# Side-chain choices in a nanobody against a transcription elongation factor

The target was a transcription elongation factor from Thermoprotei, or possibly one domain of it.

Target sequence: MGRRRKKRAIRKPHWRERRPPKVFQCPVCGAVSVVVKIEENEDGTRTAFISCSNPKCRMRSKIDNVPRLFTPVDVYSMFMDLYTEGKIKIWFEEAEEIEMERESGGVSEEEEE

Starting nanobody, numbered sequentially along the chain: EVQLVESGGGLVQAGGSLRLFCAASGFSVSDYNMAWLRQAPGKRREWVAYIMKNGTEVYADSVRDRFTISRDNAKNTVSLQMNSLKPEDTAIYFCAANNSPNPHAMFNERAYDHWGQGTQVTVSS

Predicted starting complex, target first:
Amino acid sequence: MGRRRKKRAIRKPHWRERRPPKVFQCPVCGAVSVVVKIEENEDGTRTAFISCSNPKCRMRSKIDNVPRLFTPVDVYSMFMDLYTEGKIKIWFEEAEEIEMERESGGVSEEEEE
Amino acid sequence: EVQLVESGGGLVQAGGSLRLFCAASGFSVSDYNMAWLRQAPGKRREWVAYIMKNGTEVYADSVRDRFTISRDNAKNTVSLQMNSLKPEDTAIYFCAANNSPNPHAMFNERAYDHWGQGTQVTVSS
Repeated sequence: MGRRRKKRAIRKPHWRERRPPKVFQCPVCGAVSVVVKIEENEDGTRTAFISCSNPKCRMRSKIDNVPRLFTPVDVYSMFMDLYTEGKIKIWFEEAEEIEMERESGGVSEEEEE
Repeated sequence: EVQLVESGGGLVQAGGSLRLFCAASGFSVSDYNMAWLRQAPGKRREWVAYIMKNGTEVYADSVRDRFTISRDNAKNTVSLQMNSLKPEDTAIYFCAANNSPNPHAMFNERAYDHWGQGTQVTVSS
């Protein structure tokens, strides 16, 4: 019997069919949590937004003037090349408090004297 | 002997600009990740901008459209251009360096090997 049927369920078009977005590894935190969204601007150019969904990271970046045939995978590859070459800016979304990591905590916190 | 010395701080009106400089000695700024951090009165120290060894610039969201970090390998300096300053930018600004291969080192105070003494920036409303 096997699996015969391919799991192609109901991928019939809605008004617009999309594949689930691929999730990529973040170069900052290492988690598989990066999503790429490509948006068309009013002037017809395309901007890609790269976002890490790991709440402990929240890295953000963008690439302007993305070629028209680029998919999210192509954008991610371009982002990783630019990141490795040091030719892109990144930032971290809305850290209400940018906490310096501390390796040895607890002692002073739990210490009651 | 390693040393980081900040300069360029001062009093400025809201909406104004300042440029901070950090001069390094005892190591090359091209071999380290370099950072600017700040500490406002009564608050914890927070990172502001970071430039990785490979040149990737990283910013806190609150400053990413207003501040620019730069590295000058020939002068062995790092600078922070601060535009559109607000009263909440008032703080002591520190230059710091780490040589960690871990990108998350920017958030770990213990990862910074070298620190400057800080320079005061005061933004009046």

All structures and binding outcomes here are computed predictions, and none was measured in an assay.

## Step 1: N54T

N54T, in the binder's CDR2, left predicted binding about the same. Asparagine had hydrogen-bonded to the backbone of target Y83 and T84 and rested against G86. Threonine only grazed T84 and G86, and the binder settled differently. Those hydrogen bonds apparently added little, or the new placement made up for them. The starting sequence remained the working design.

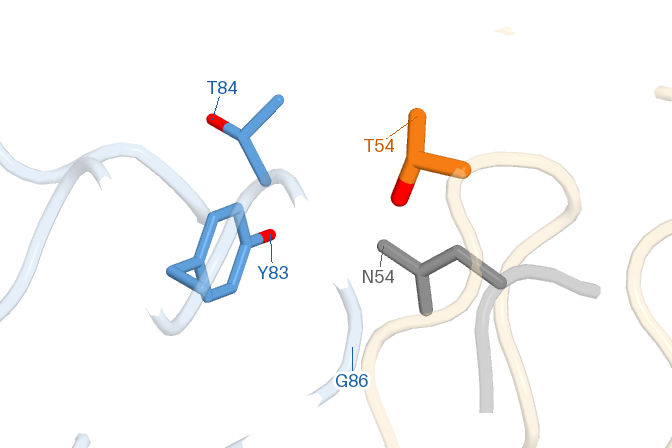
N54T beside target Y83, T84 and G86, with the old side chain in gray, the new one in orange and target residues in blue. Dashes in these pictures mark polar contacts in a single prediction; the text counts only contacts that most of the models share.

## Step 2: G55Y

With G55Y in CDR2, the nanobody was predicted to bind worse. Glycine had just brushed target G86, and the tyrosine variant could not be placed reliably, so its contacts offered no explanation. The loop may need glycine's small size or its freedom to adopt unusual backbone angles. G55 stayed.

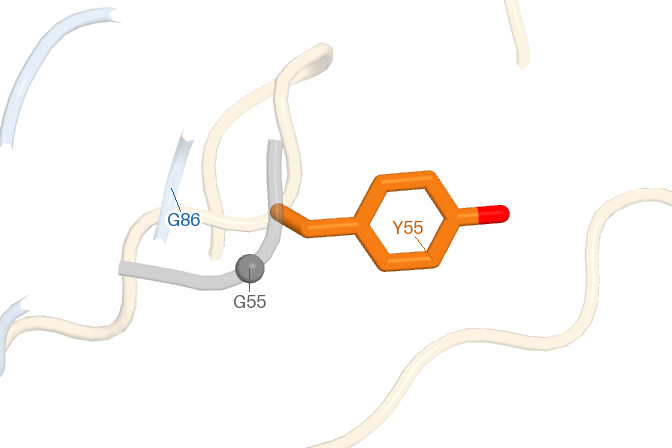
G55Y shown with target G86.

## Step 3: T56V

Predicted binding was much stronger with T56V, also in CDR2. Threonine had touched target Y83 and hydrogen-bonded to its backbone. Valine, similar in shape but with a methyl replacing the hydroxyl, gave up that bond and nestled against Y83, G86 and I90. Binder E57 gained a backbone hydrogen bond with target I88, while framework W47 lost contact with target F92.

This largely nonpolar patch probably suited a fully hydrophobic side chain. T56V entered the working design.

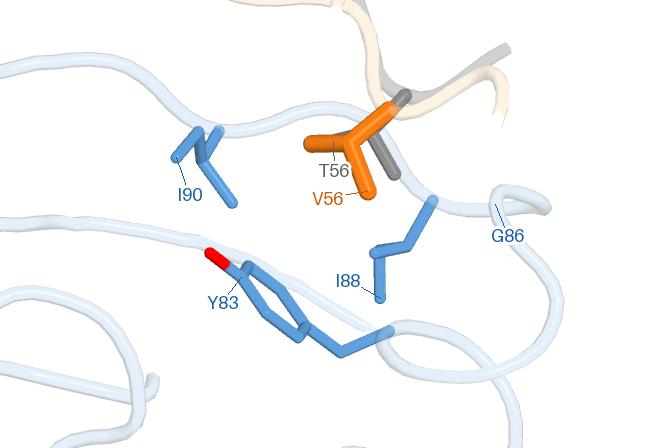
T56V among target Y83, G86, I88 and I90.

## Step 4: F107Y

F107Y, in CDR3, was computed to be highly unfavorable. Tyrosine kept phenylalanine's contact with target F92 and also reached I98, but the binder moved and its E57 lost the backbone bond with target I88. Accommodating the added hydroxyl may have pulled the interface out of alignment. The working design kept F107.

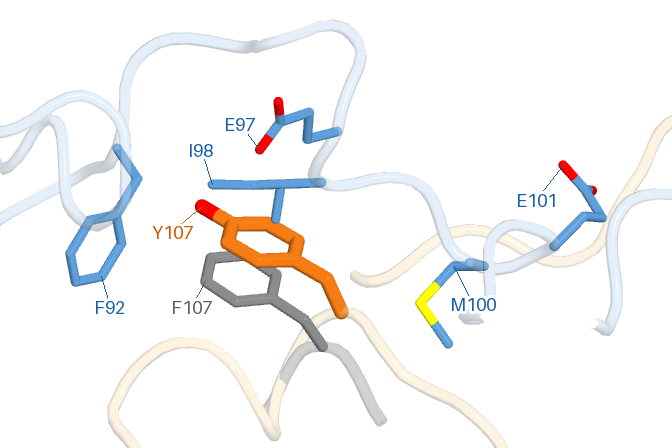
F107Y with target F92, E97, I98, M100 and E101.

## Step 5: Y59R+F107R

Predicted affinity was far lower for Y59R+F107R. In CDR2, tyrosine had lain against target K89. Arginine kept the backbone bond with target I90 but brought a positive charge close to that lysine. In CDR3, R107 still touched target F92. The binder shifted, with its W47 regaining target F92 and its V56 losing target G86.

Charge repulsion and the loss of an aromatic partner for F92 were both plausible costs, though the pairing left their shares unknown. Neither substitution was kept.

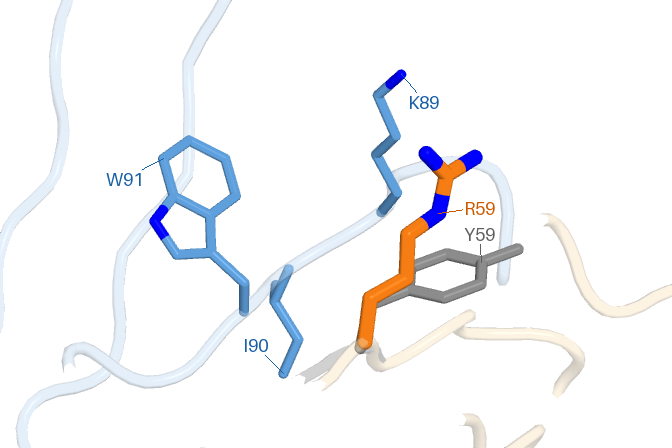
Y59R near target K89, I90 and W91.

## Step 6: V58A

V58A, in CDR2, was expected to help greatly. Valine had touched target I90 and F92, whereas the smaller alanine touched only I90. Target F92 meanwhile recovered its contact with binder W47 and its backbone hydrogen bond with binder Y59. Trimming the side chain probably gave F92 room to settle against the nanobody. V58A joined T56V in the working design.

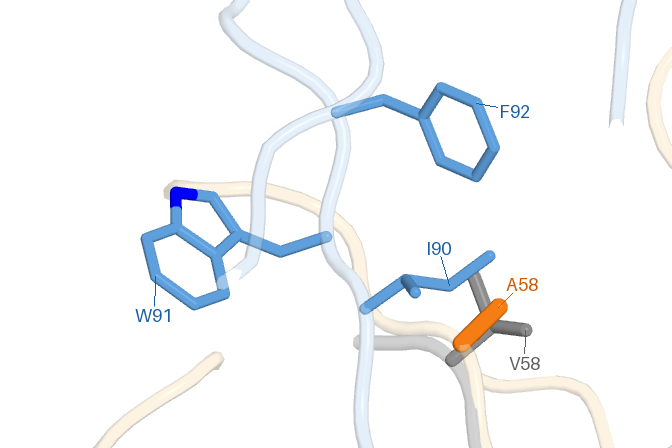
V58A alongside target I90, W91 and F92.

## Step 7: A58L

A58L made predicted binding much weaker. Leucine kept the contact with target I90 and reached F92, as valine had, with no contacts lost elsewhere. Both larger residues thus touched F92 and ranked far below alanine, suggesting that this extra contact amounted to crowding. A58 was retained.

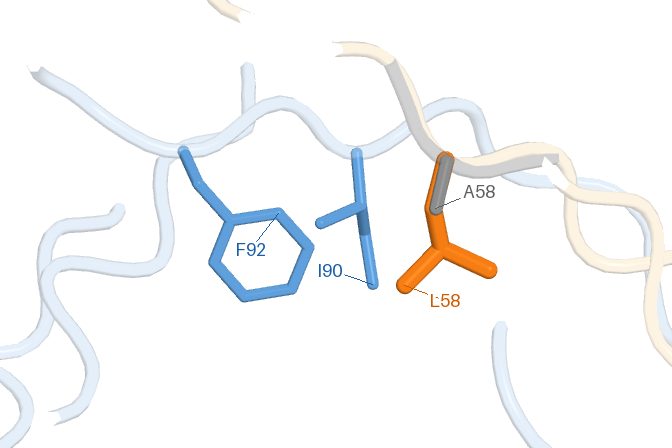
A58L with target I90 and F92, the earlier binder superimposed on the new pose.

## Step 8: G55H

The CDR2 substitution G55H was expected to hurt. Histidine made fuller contact with target G86 than glycine had, but the binder moved. Its V56 lost G86, and its E57 lost the backbone bond with target I88. Together with the tyrosine result, this suggested that a bulky ring fitted poorly here. Glycine stayed.

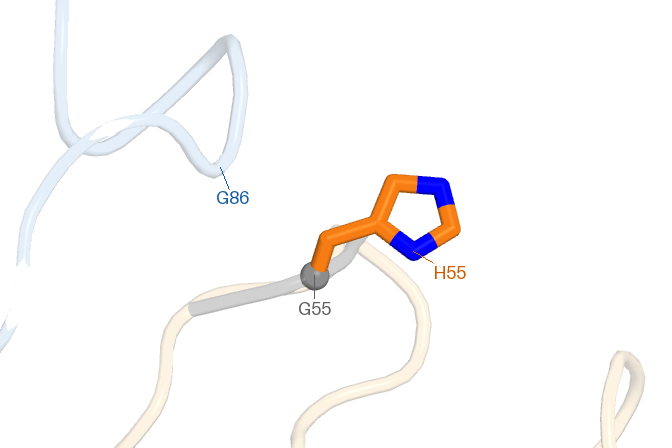
G55H beside target G86, with the earlier binder overlaid on the new pose.

## Step 9: M52K

M52K, in CDR2, lowered predicted affinity. Methionine had rested against target Y83, and lysine formed a hydrogen bond to it instead. The binder repositioned, and its H104 lost contact with target V28. The new bond probably did not repay the lost nonpolar packing and the cost of drawing a charge away from water. M52 was kept.

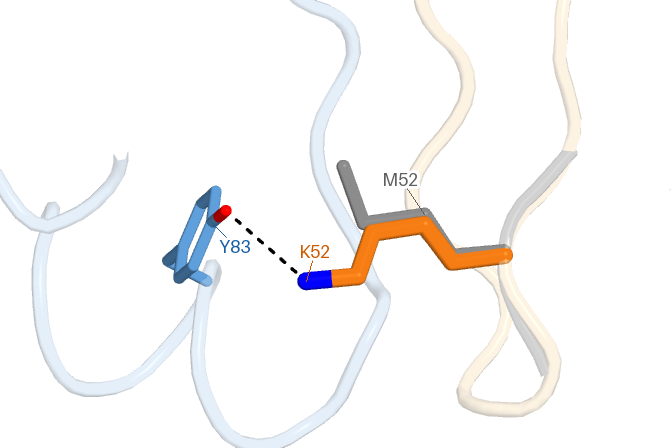
M52K and target Y83, with the earlier binder aligned to the new pose.

## Step 10: E57Y

The nanobody was predicted to bind far worse with E57Y in CDR2. The backbone bonds with target I88 and I90 survived, but glutamate's contact with target K89 disappeared, and framework R64 gained a backbone hydrogen bond to that lysine. Losing a negative charge near K89 may have mattered, as may the ring's bulk, but the contacts did not clearly explain so large a drop. The substitution was dropped.

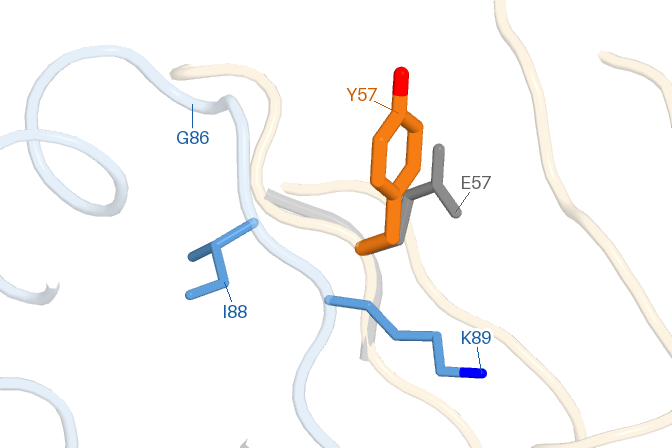
E57Y near target G86, I88 and K89.

## Step 11: P103L

P103L, in CDR3, was computed to be unfavorable. Leucine touched target V28 as proline had, but the binder shifted and its neighboring H104 came away from V28. Proline restricts the backbone, so it may have held the loop in a useful shape that leucine could not maintain. P103 remained.

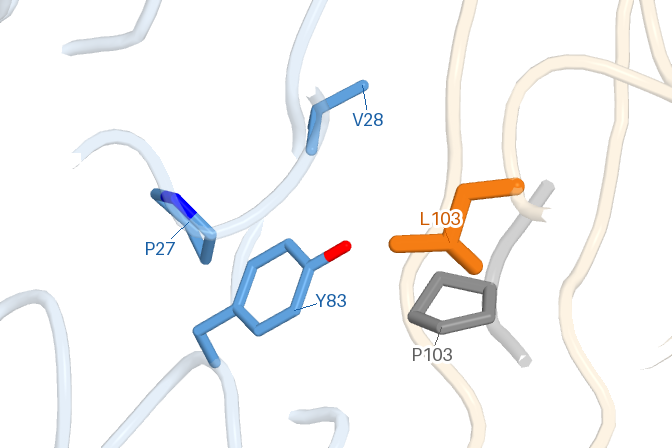
P103L with target P27, V28 and Y83.

## Step 12: M106R

Predicted binding weakened with M106R in CDR3. Arginine preserved the contact with target F92, but the interface rearranged. Binder H104 left target V28 and C29 for target C57, and binder M52 lost target Y83. A charged group beside the nonpolar F92 ring may have unsettled the loop. The working design kept methionine.

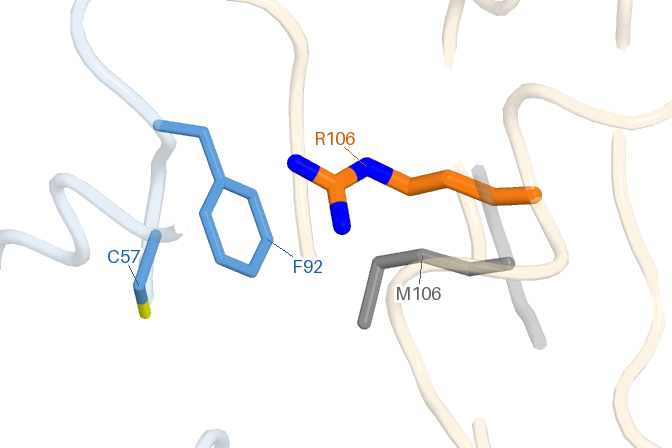
M106R shown with target C57 and F92.

## Step 13: P103M

The P103M variant was predicted to bind worse. Methionine kept proline's contact with target V28 and extended to I90, and binder V56 picked up target I88, but binder M52 lost target Y83. As with leucine, a flexible hydrophobic residue did not make up for proline, which again pointed to loop shape. P103 stayed.

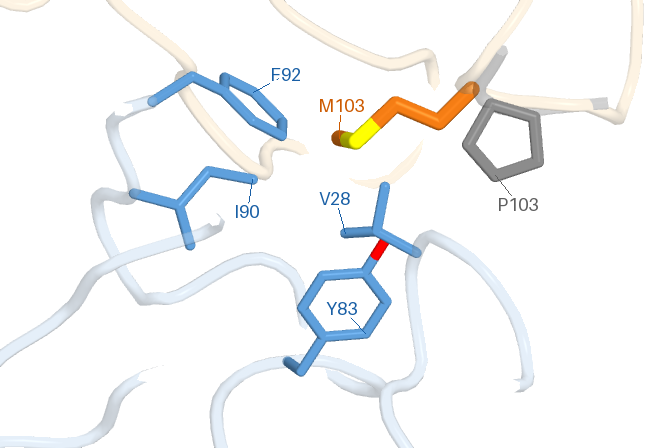
P103M among target V28, Y83, I90 and F92, with the earlier binder superimposed on the new pose.

## Step 14: Y59F

Y59F, in CDR2, was computed to be roughly neutral. Although the binder's placement changed, phenylalanine kept the contact with target K89 and the backbone bonds with I90 and F92. The tyrosine hydroxyl therefore seemed dispensable. With no clear gain, the working design retained Y59.

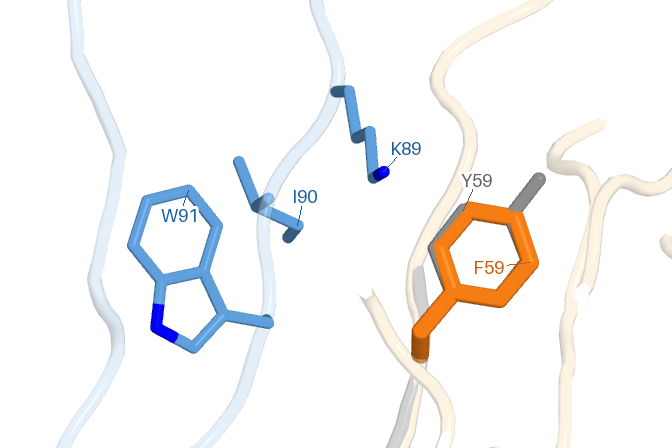
Y59F beside target K89, I90 and W91, with the earlier binder overlaid on the new pose.

## Step 15: H104F+M106F

The CDR3 pair H104F+M106F gave lower predicted affinity. F104 kept histidine's contacts with target V28 and C29 and added target K56 and C57, while F106 stayed against target F92. However, binder F107 lost F92 and binder M52 lost target Y83. The new rings may have displaced useful packing, though neither could be blamed individually. Both were set aside.

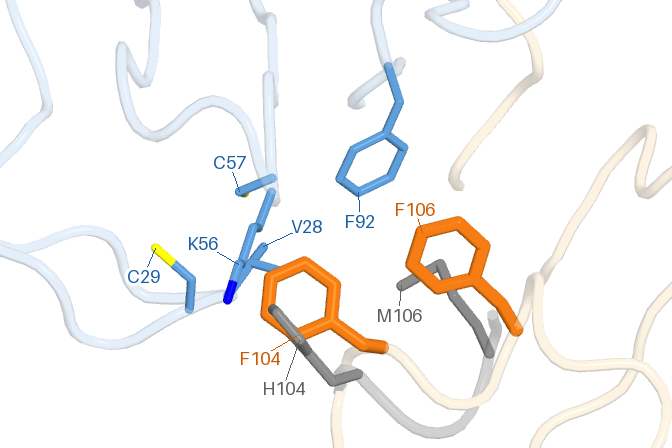
H104F+M106F with target V28, C29, K56, C57 and F92.

## Step 16: V56Y

V56Y, in CDR2, was expected to hurt severely. Valine had fitted against target Y83, G86 and I90, whereas the tyrosine variant yielded no dependable binding arrangement. Read alongside the threonine result, this suggested a site for something both compact and nonpolar, with too little room for tyrosine. V56 was kept.

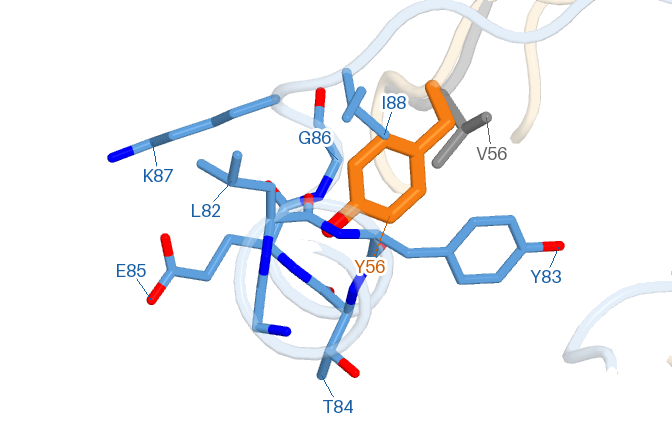
V56Y against target D81 through I88, with the variant superimposed on the earlier design's pose.

## Step 17: D113Q

Predicted affinity was essentially unchanged by D113Q in CDR3. Neither aspartate nor glutamine made a lasting contact with the target, which probably explained why removing the charge mattered so little. The substitution was not carried forward.

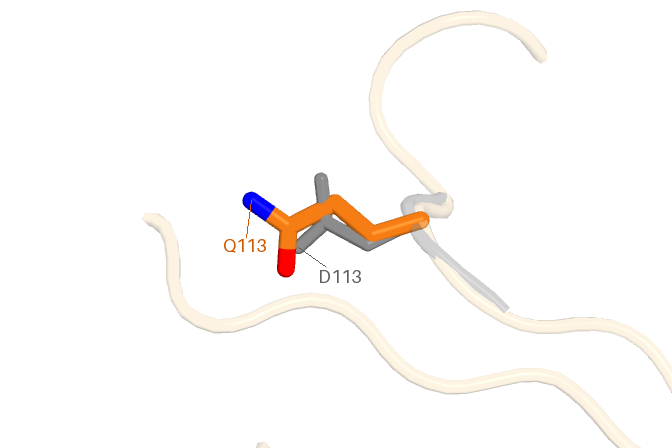
D113Q with the earlier binder aligned to the new pose and no target residue near enough to draw.

## Step 18: E57T+H104L

With E57T+H104L, the nanobody was predicted to bind better. In CDR2, threonine kept the backbone bonds with target I88 and I90 but gave up the contact with K89. In CDR3, leucine took over histidine's contacts with target V28 and C29. The binder shifted, and its R64 gained a backbone hydrogen bond to target K89.

Threonine favors an extended backbone and may have suited the strand pairing, while leucine may have better matched its nonpolar neighbors. Neither was tried alone, so the credit belonged to the pair. E57Y had produced the same contact changes at K89 with a far poorer prediction, so those changes alone did not explain the gain. Both substitutions entered the working design.

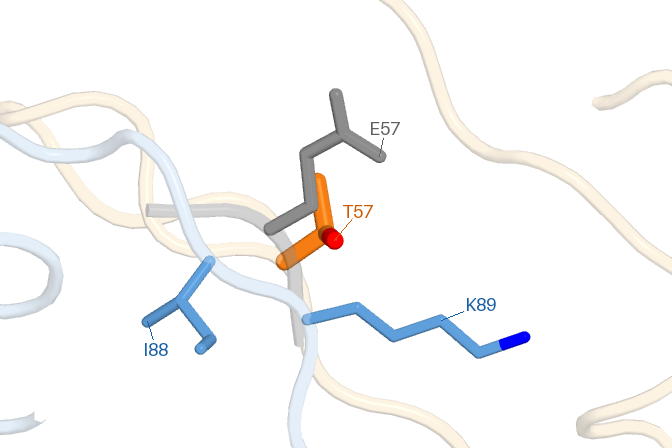
E57T beside target I88 and K89.

## The final design

The best design overall carried T56V+E57T+A58 in CDR2, the alanine coming from V58A, together with H104L in CDR3. Its predicted binding was much stronger than that of the starting nanobody, and its interface was modelled with confidence.

Final sequence: EVQLVESGGGLVQAGGSLRLFCAASGFSVSDYNMAWLRQAPGKRREWVAYIMKNGVTAYADSVRDRFTISRDNAKNTVSLQMNSLKPEDTAIYFCAANNSPNPLAMFNERAYDHWGQGTQVTVSS

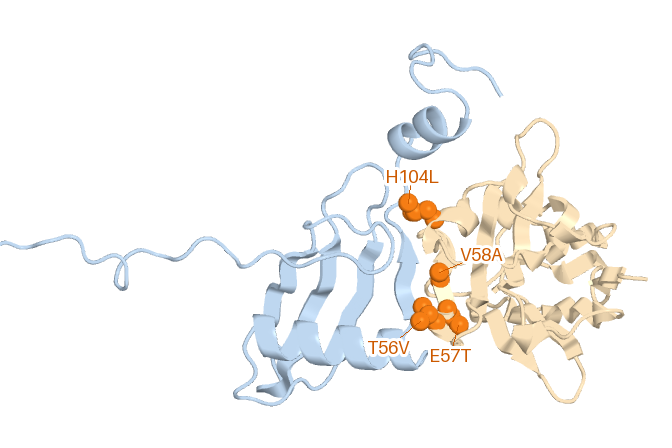
The whole final complex, with the target in pale blue, the binder in pale orange and side chains that differ from the start as orange spheres.

## What this target wants from a binder

The predictions favored a binder that paired its backbone with target I88, I90 and F92, using binder positions 57, 59 and 61. Side-chain size mattered greatly along this stretch. The largest predicted gains came from a compact, nonpolar valine at binder position 56, against target Y83, G86 and I90, and a small alanine at 58, which probably left room for target F92. Binder position 59 accepted tyrosine or phenylalanine, and threonine at 57 was favorable in combination with leucine at 104.

Around that pairing, the predictions favored hydrophobic contacts. Binder W47, M106 and F107 gathered around target F92, binder M52 met target Y83, and binder P103 and L104 covered the target loop at V28 and C29. Glycine was preferred at binder position 55 and proline at 103, while 54 and 113 tolerated the substitutions tried.

The changes to avoid in the binder, by these predictions, were bulky rings at 55, 56 or 57, larger aliphatic residues at 58, a hydroxyl on the ring at 107, and positive charge at 52 or 106. Paired arginines at 59 and 107 and paired phenylalanines at 104 and 106 were also disfavored. Larger side chains often reached more of the target while lowering predicted affinity, so the favored residue was usually one that fitted its space without crowding its neighbors.